User: The target is an organic solvent tolerance-like N-terminal domain-containing protein from Bacillota, possibly just one domain of it.

Its sequence is: MGMKLPFPKFLANTPIQVYKTKLGEDGPEEEKIFDNKCIYKDKQKQIMTAEKQLVTLSGKAIVEGNIEIEEGYIIKDGVKKNVFSIERPLNPDGSVFSTELNLS

The starting binder is a nanobody: EVQLVESGGGLVQPGRSLTLSCAASGFSVPGEDMGWYRQAPGKQRELVAAIVGGSTYLADSVKGRFTISRDNAKNSIYLQMNSLRPEDTALYYCAAISIADAGLRTYWGQGTQVTVSS

Predicted starting complex, target first:
Amino acid sequence: MGMKLPFPKFLANTPIQVYKTKLGEDGPEEEKIFDNKCIYKDKQKQIMTAEKQLVTLSGKAIVEGNIEIEEGYIIKDGVKKNVFSIERPLNPDGSVFSTELNLS
Amino acid sequence: EVQLVESGGGLVQPGRSLTLSCAASGFSVPGEDMGWYRQAPGKQRELVAAIVGGSTYLADSVKGRFTISRDNAKNSIYLQMNSLRPEDTALYYCAAISIADAGLRTYWGQGTQVTVSS
């Protein structure tokens, strides 16, 4: 069994709600999958997508472990922010160390 | 390149005190969140103390006995350990936590052993 690295829980002081979205037969569906504290960093950064579109990122939310999301949004301080991309760095044992949500 | 070097570990009797030091290079200590973790044999590494944005955090098991401090001129952090108990025996690691565009990154020192035994 490989090693798990400690997640720095003492940095997770920002409450968020995370909703995953999916297009169902009767239109958009959403489910709240997380309602707790995360590590949150405000940042404004413009990036160029593969489709040559300029997108402004507004923040990054880092959640301990894995949360089951591929598309969705968060609510932070009553403000909705769409999930632009997701990164899941791994522990040495192959388990998910964290879920990082890049927000637009 | 980030380097963290711990020192000050040793064998001490229960009830005694010990000061751990962590010298950092490759980044500025005031600009990062830093802390001390420990790992006892067969256990997972656990947070002991941290300095975050000018505030300090102490694990419940060490409150009232341990103090964390920072010396910006020496680019170092310290862990003052008073009233040591056998359950404090562990390898103590200095850690620096950076959150950048590429995400969260934790830097670890090599560790310094603290053994509390009569």
């Amino acid at each position: 069994m490989g090693m798990k690295l400690p997640f720095p829980k003492f940095l997770a002081n920002t409450p968020i709600q995370v909703y995953k979205t999916k297009l169902g037969e009767d239109g958009p569906e959403e489910e709240k999958i997380f309602d707790n504290k995360c590590i949150y960093k405000d940042k404004q950064k413009q990036i160029m997508t593969a489709e040559k579109q300029l997108v402004t990122l507004s923040g990054k939310a880092i959640v301990e472990g894995n949360i089951e999301i591929e598309e969705g949004y968060i609510i932070k301080d009553g403000v909705k922010k769409n999930v632009f991309s997701i990164e899941r760095p791994l522990n040495p044992d192959g388990s998910v160390f964290s879920t990082e949500l890049n927000l637009s | 390149e980030v380097q963290l070097v711990e020192s000050g570990g040793g064998l001490v009797q229960p009830g005694r005190s010990l000061t751990l030091s962590c010298a950092a290079s490759g980044f500025s200590v005031p600009g990062e969140d830093m802390g001390w973790y420990r790992q006892a044999p067969g256990k997972q590494r656990e947070l002991v103390a941290a300095i975050v944005g000018g505030s300090t955090y102490l694990a419940d098991s060490v409150k009232g006995r341990f103090t964390i401090s920072r010396d910006n001129a020496k680019n170092s952090i310290y862990l003052q350990m008073n009233s040591l108990r056998p359950e404090d025996t562990a390898l103590y690691y200095c850690a620096a936590i950076s959150i950048a565009d590429a995400g969260l990154r934790t830097y670890w020192g090599q560790g310094t052993q603290v053994t509390v035994s009569s």

Where does it sit?

Expert: The target's site combines a hydrophobic stretch (Pro6 and Pro8 in a loop, Phe10 and Leu11 in a helix) with nearby Phe97 and strands bearing Lys41, Lys43, Lys45, Lys60 and Glu100. The nanobody meets it mainly through CDR2, CDR3 and the framework. All structures and outcomes here are computed, with nothing measured. Numbering runs sequentially along each chain, without an antibody scheme.

User: Is the nanobody's L104N mutant predicted to bind more strongly?

Expert: No, it is predicted to bind far more weakly. In CDR3, Leu104 rests against the target's Pro8 and Phe97 and makes a backbone hydrogen bond to Glu100. With asparagine, the nanobody cannot be placed reliably, probably because a polar amide suits those nonpolar rings poorly. The starting design remains the parent, meaning the best so far.

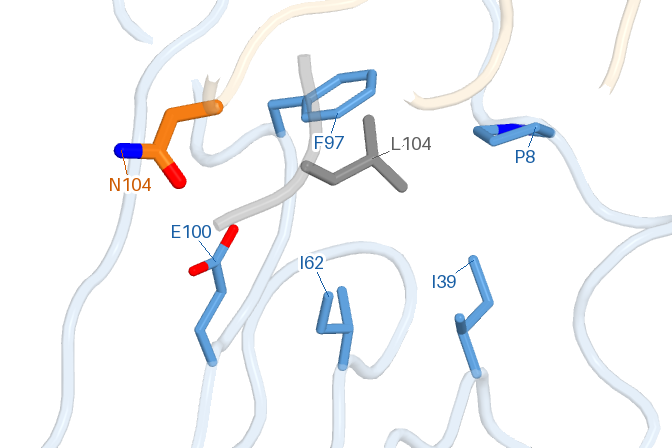
L104N is overlaid on the parent's pose, with the old side chain gray, the new one orange, and target residues including Pro8, Phe97 and Glu100 blue. Throughout, dashed lines are the polar contacts of just the one model drawn; the text goes by what most predictions agree on, which may be fewer bonds.

User: Does the G103R mutant bind less or more avidly than the parent?

Expert: Far less avidly, by prediction. Gly103 in CDR3 just brushes the target's Lys60 and Glu100, and arginine leaves no dependable pose. The loop may lack room for a long side chain, or need glycine's backbone flexibility.

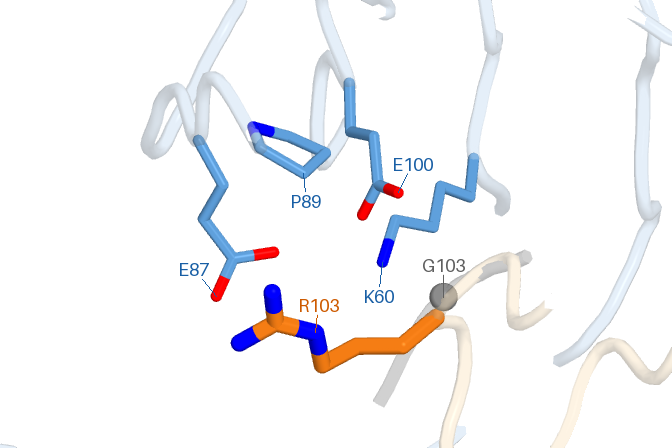
G103R is shown with target Lys60, Glu87, Pro89 and Glu100.

User: Should I expect Y57H to boost binding?

Expert: Yes, a boost is predicted. Tyr57 in CDR2 has no consistent contact, whereas histidine grazes the target's Phe10. The smaller ring may settle more easily beside the helix, though so light a contact explains little. Y57H joins the parent.

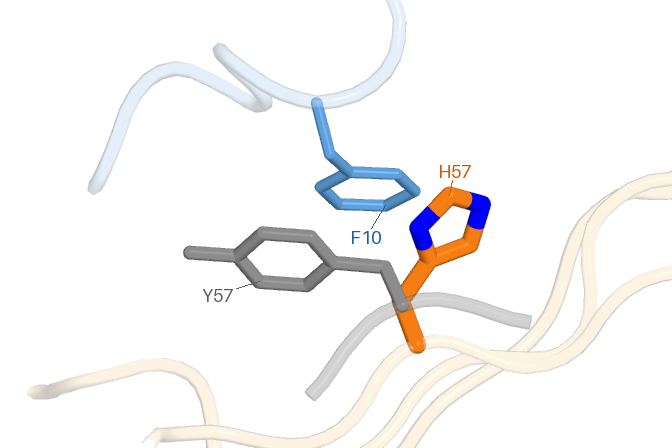
Y57H is shown with target Phe10.

User: Is binding lower or higher after G103S?

Expert: Much lower, in the prediction. Glycine's light contacts with target Lys60 and Glu100 give way to an uncertain placement. Since even small serine fares badly, arginine's charge is unlikely to be the whole problem: any side chain may disturb this part of the loop.

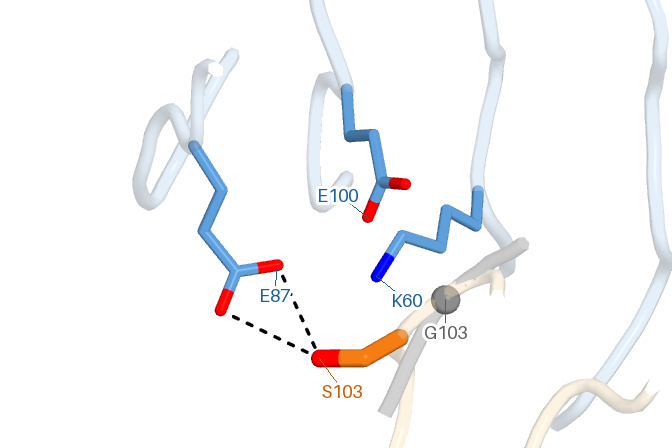
G103S is shown with target Lys60, Glu87 and Glu100.

User: Is binding preserved in the I99E mutant?

Expert: No, predicted binding is greatly reduced. Ile99 in CDR3 lies against the target's Lys41, and glutamate yields no trustworthy pose. An acid beside lysine sounds attractive, but lysine also has a long hydrocarbon stem, which may be what isoleucine uses.

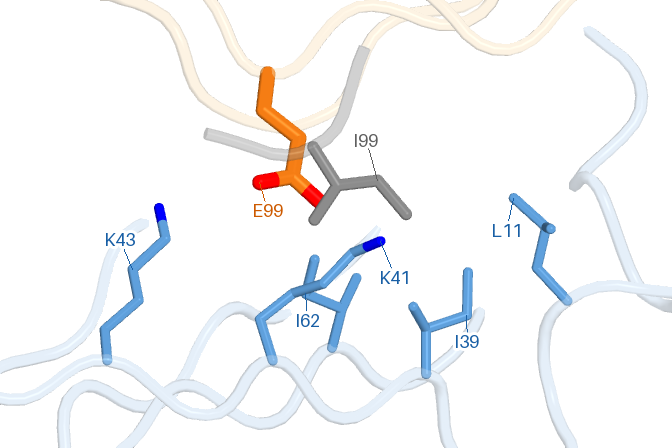
I99E is shown with target Leu11, Ile39, Lys41, Lys43 and Ile62.

User: Would L104R make the binder better?

Expert: Probably not; the prediction looks far worse. In this parent, Leu104 touches target Ile62 as well as Pro8 and Phe97. Arginine leaves the complex unresolved, plausibly because it brings a charge into that hydrophobic cluster.

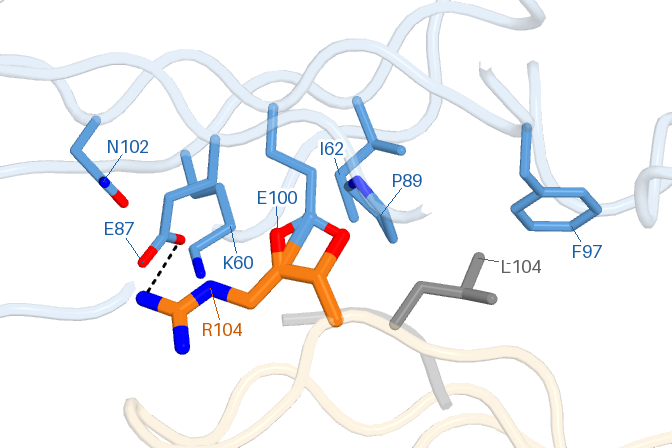
L104R is shown with target residues including Ile62, Phe97 and Glu100.

User: Is the mutant with V52L and D101T predicted to bind more strongly?

Expert: No, it is predicted to bind more weakly. Val52 in CDR2 sits against target Phe10 and Leu11, while Asp101 in CDR3 forms a salt bridge with target Lys43. The mutant has no reliable placement. Leucine may crowd the helix and threonine lacks the charge, but their effects cannot be separated.

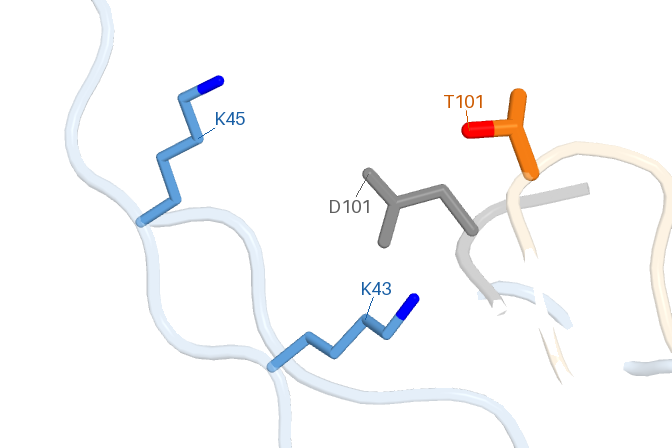
The D101T swap is shown with target Lys43 and Lys45.

User: Does the D33F mutant bind less or more avidly than the parent?

Expert: Less avidly, as modelled. Asp33 in CDR1 skims target Leu11, whereas phenylalanine leans on target Phe10. Pairing two aromatic rings looks favorable, so the contacts do not explain the decline.

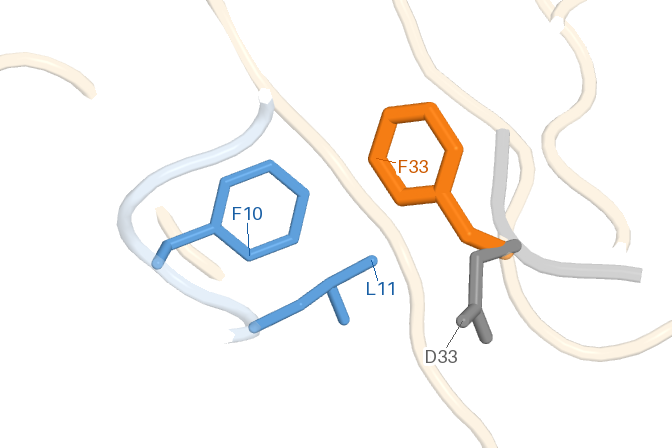
D33F is shown with target Phe10 and Leu11.

User: Should I expect I99F with A100Q to boost binding?

Expert: No, expect a decline. Ile99 contacts target Lys41, and phenylalanine also reaches the target's Leu11, Ile39 and Ile62. The binder's Ala100 grazes target Lys60, while glutamine there makes a backbone hydrogen bond to target Lys43. These added contacts do not account for the result, and neither swap can be blamed alone.

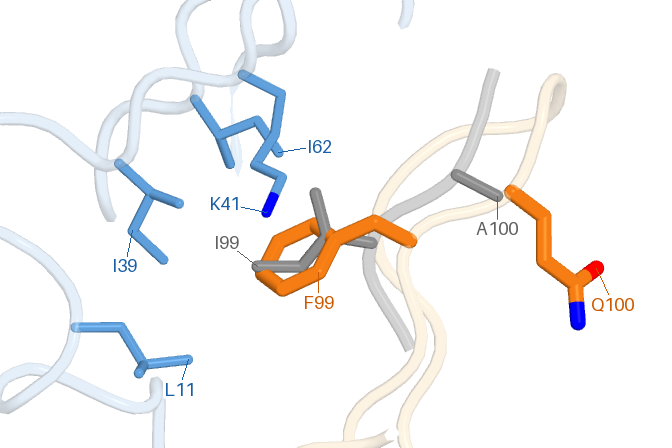
I99F and A100Q are shown with target Leu11, Ile39, Lys41 and Ile62.

User: Is binding lower or higher after A102Q?

Expert: Neither; it is predicted to be essentially the same. Ala102 in CDR3 brushes target Lys60, Glu87 and Glu100. Glutamine still brushes Lys60 and Glu100, while the binder's Leu104 loses contact with target Ile62. This position seems peripheral enough to accept a longer side chain, but the parent keeps alanine.

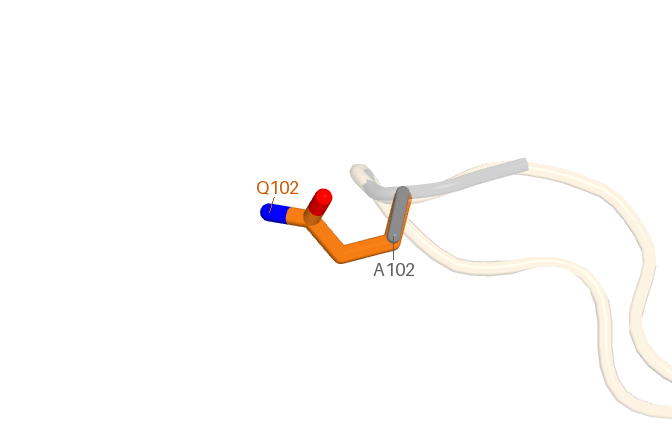
A102Q is shown with no target residue near enough to draw.

User: Is binding preserved with G103A and L104V together?

Expert: No, it is predicted to fall sharply. The parent's Gly103 lies near target Lys60 and Glu100, and its Leu104 meets target Pro8, Ile62 and Phe97; the mutant has no convincing pose. Alanine may restrict the loop and valine may be too short, and either could suffice.

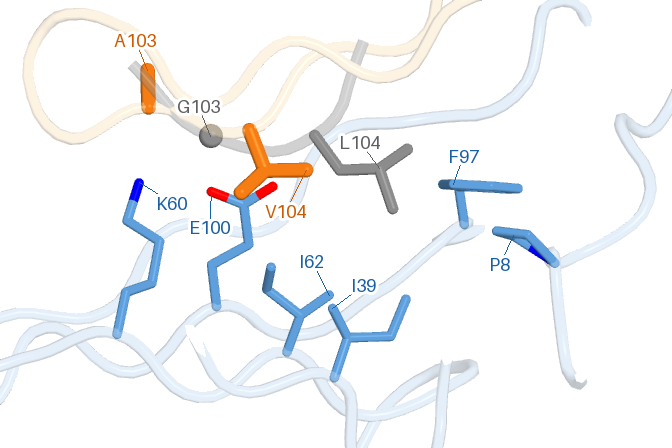
G103A and L104V are shown with target residues including Pro8, Lys60, Phe97 and Glu100.

User: Would L104W make the binder better?

Expert: Probably not; it looks far worse in the prediction. Leucine's fit against target Pro8, Ile62 and Phe97 gives way to an unsettled complex. Tryptophan is largely hydrophobic too, so size and shape probably matter here as well.

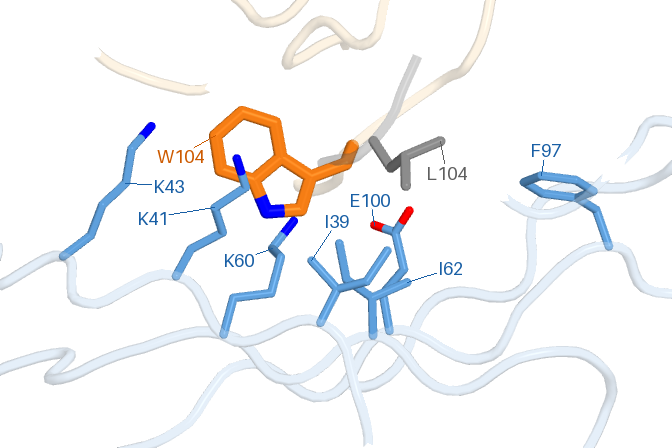
L104W is shown with target residues including Ile39, Ile62, Phe97 and Glu100.

User: Is the V52I mutant predicted to bind more strongly?

Expert: No, weaker binding is predicted. Both valine and isoleucine rest against target Phe10 and Leu11, so the contacts give no clear reason. Perhaps the extra carbon crowds an already snug fit.

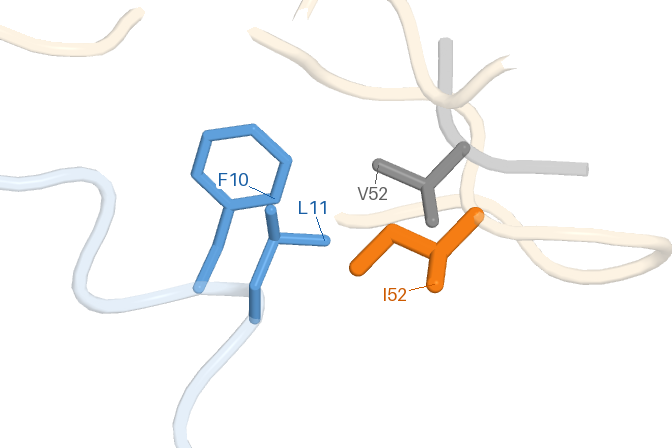
V52I is shown with target Phe10 and Leu11.

User: Does the D33P mutant bind less or more avidly than the parent?

Expert: Far more avidly, by prediction. Where aspartate only skims target Leu11, proline nestles against it. Elsewhere, the binder's Asp101 loses its salt bridge to target Lys43, and Leu104 its contact with target Ile62. Removing a charge beside the hydrophobic helix may help, but phenylalanine does that too and fares worse, so proline's compactness or rigidity probably matters. The parent now carries Y57H and D33P.

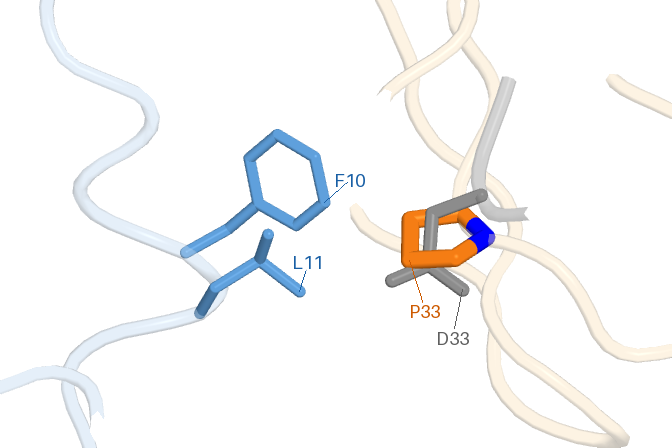
D33P is shown with target Phe10 and Leu11.

User: Should I expect G103A with L104Q to boost binding?

Expert: No, expect a steep decline. In this parent, Gly103 still grazes target Lys60 and Glu100, while Leu104 touches target Pro8 and keeps its backbone hydrogen bond to Glu100. The mutant cannot be positioned with confidence. Losing glycine and adding a polar amide could each contribute.

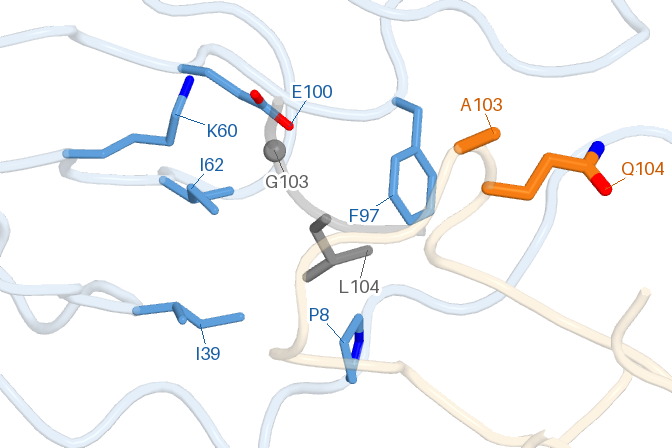
G103A and L104Q are overlaid on the parent's pose, with target residues including Pro8, Lys60, Phe97 and Glu100.

User: Is binding lower or higher after E32T and A100S?

Expert: Higher, as predicted. Neither glutamate nor threonine at CDR1 position 32 holds a steady contact, and serine at binder position 100 brushes target Lys41 and Lys60 as alanine does. The binder's Ile99 loses a backbone hydrogen bond to target Lys41. The contacts leave the gain unexplained, and neither swap earns the credit alone. Both are carried forward.

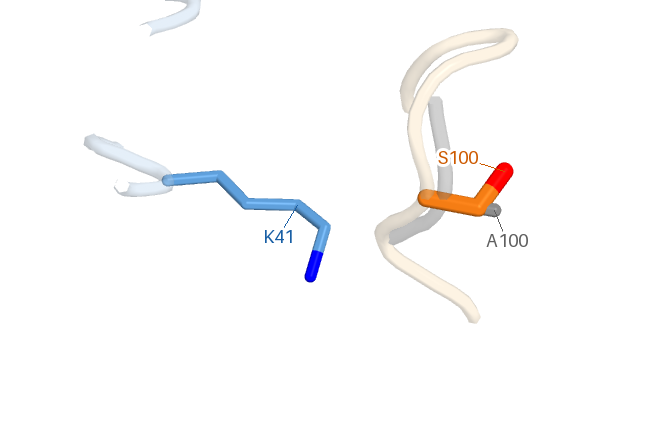
The A100S swap is shown with target Lys41.

User: Which design ranks best overall?

Expert: The one carrying E32T, D33P, Y57H and A100S, which ranks far above the start and has a confidently predicted interface.

Its sequence is: EVQLVESGGGLVQPGRSLTLSCAASGFSVPGTPMGWYRQAPGKQRELVAAIVGGSTHLADSVKGRFTISRDNAKNSIYLQMNSLRPEDTALYYCAAISISDAGLRTYWGQGTQVTVSS

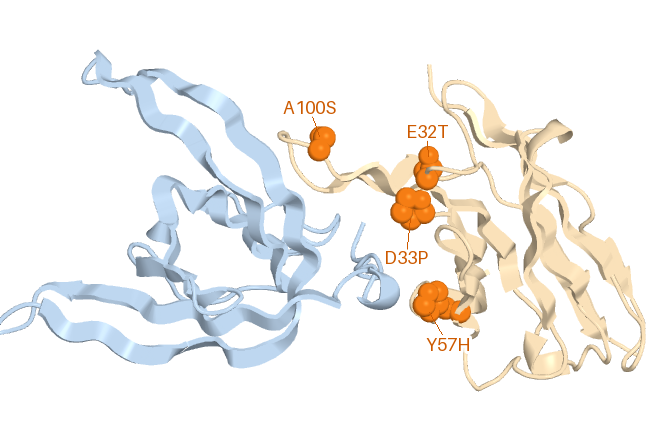
The whole complex shows the target in pale blue and the binder in pale orange, with the E32T, D33P, Y57H and A100S side chains as orange spheres.

User: What does this target want from a binder?

Expert: The predictions favor a close, mostly nonpolar fit around the target's Phe10 and Leu11, supplied by binder Pro33, Leu47, Ala50, Val52, His57 and Ile97. Proline is preferred to aspartate or phenylalanine at 33, valine to isoleucine at 52, and histidine to tyrosine at 57. Framework Tyr37, Arg45 and Trp108 cover target Pro6, though no mutant tests them.

In CDR3, they favor glycine at 103 and leucine at 104, which meets target Pro8 and Phe97 and makes a backbone hydrogen bond to Glu100. Nonpolar Ile99 lies against target Ile39 and Lys41, and Asp101 against target Lys43 and Lys45. Binder Thr32 and Ser100 are supported only as a pair.

The predictions argue against adding a side chain at binder position 103, placing polar, charged or oversized residues at 104, putting an acid at 99 merely because a lysine is near, or adding bulk simply to gain contacts.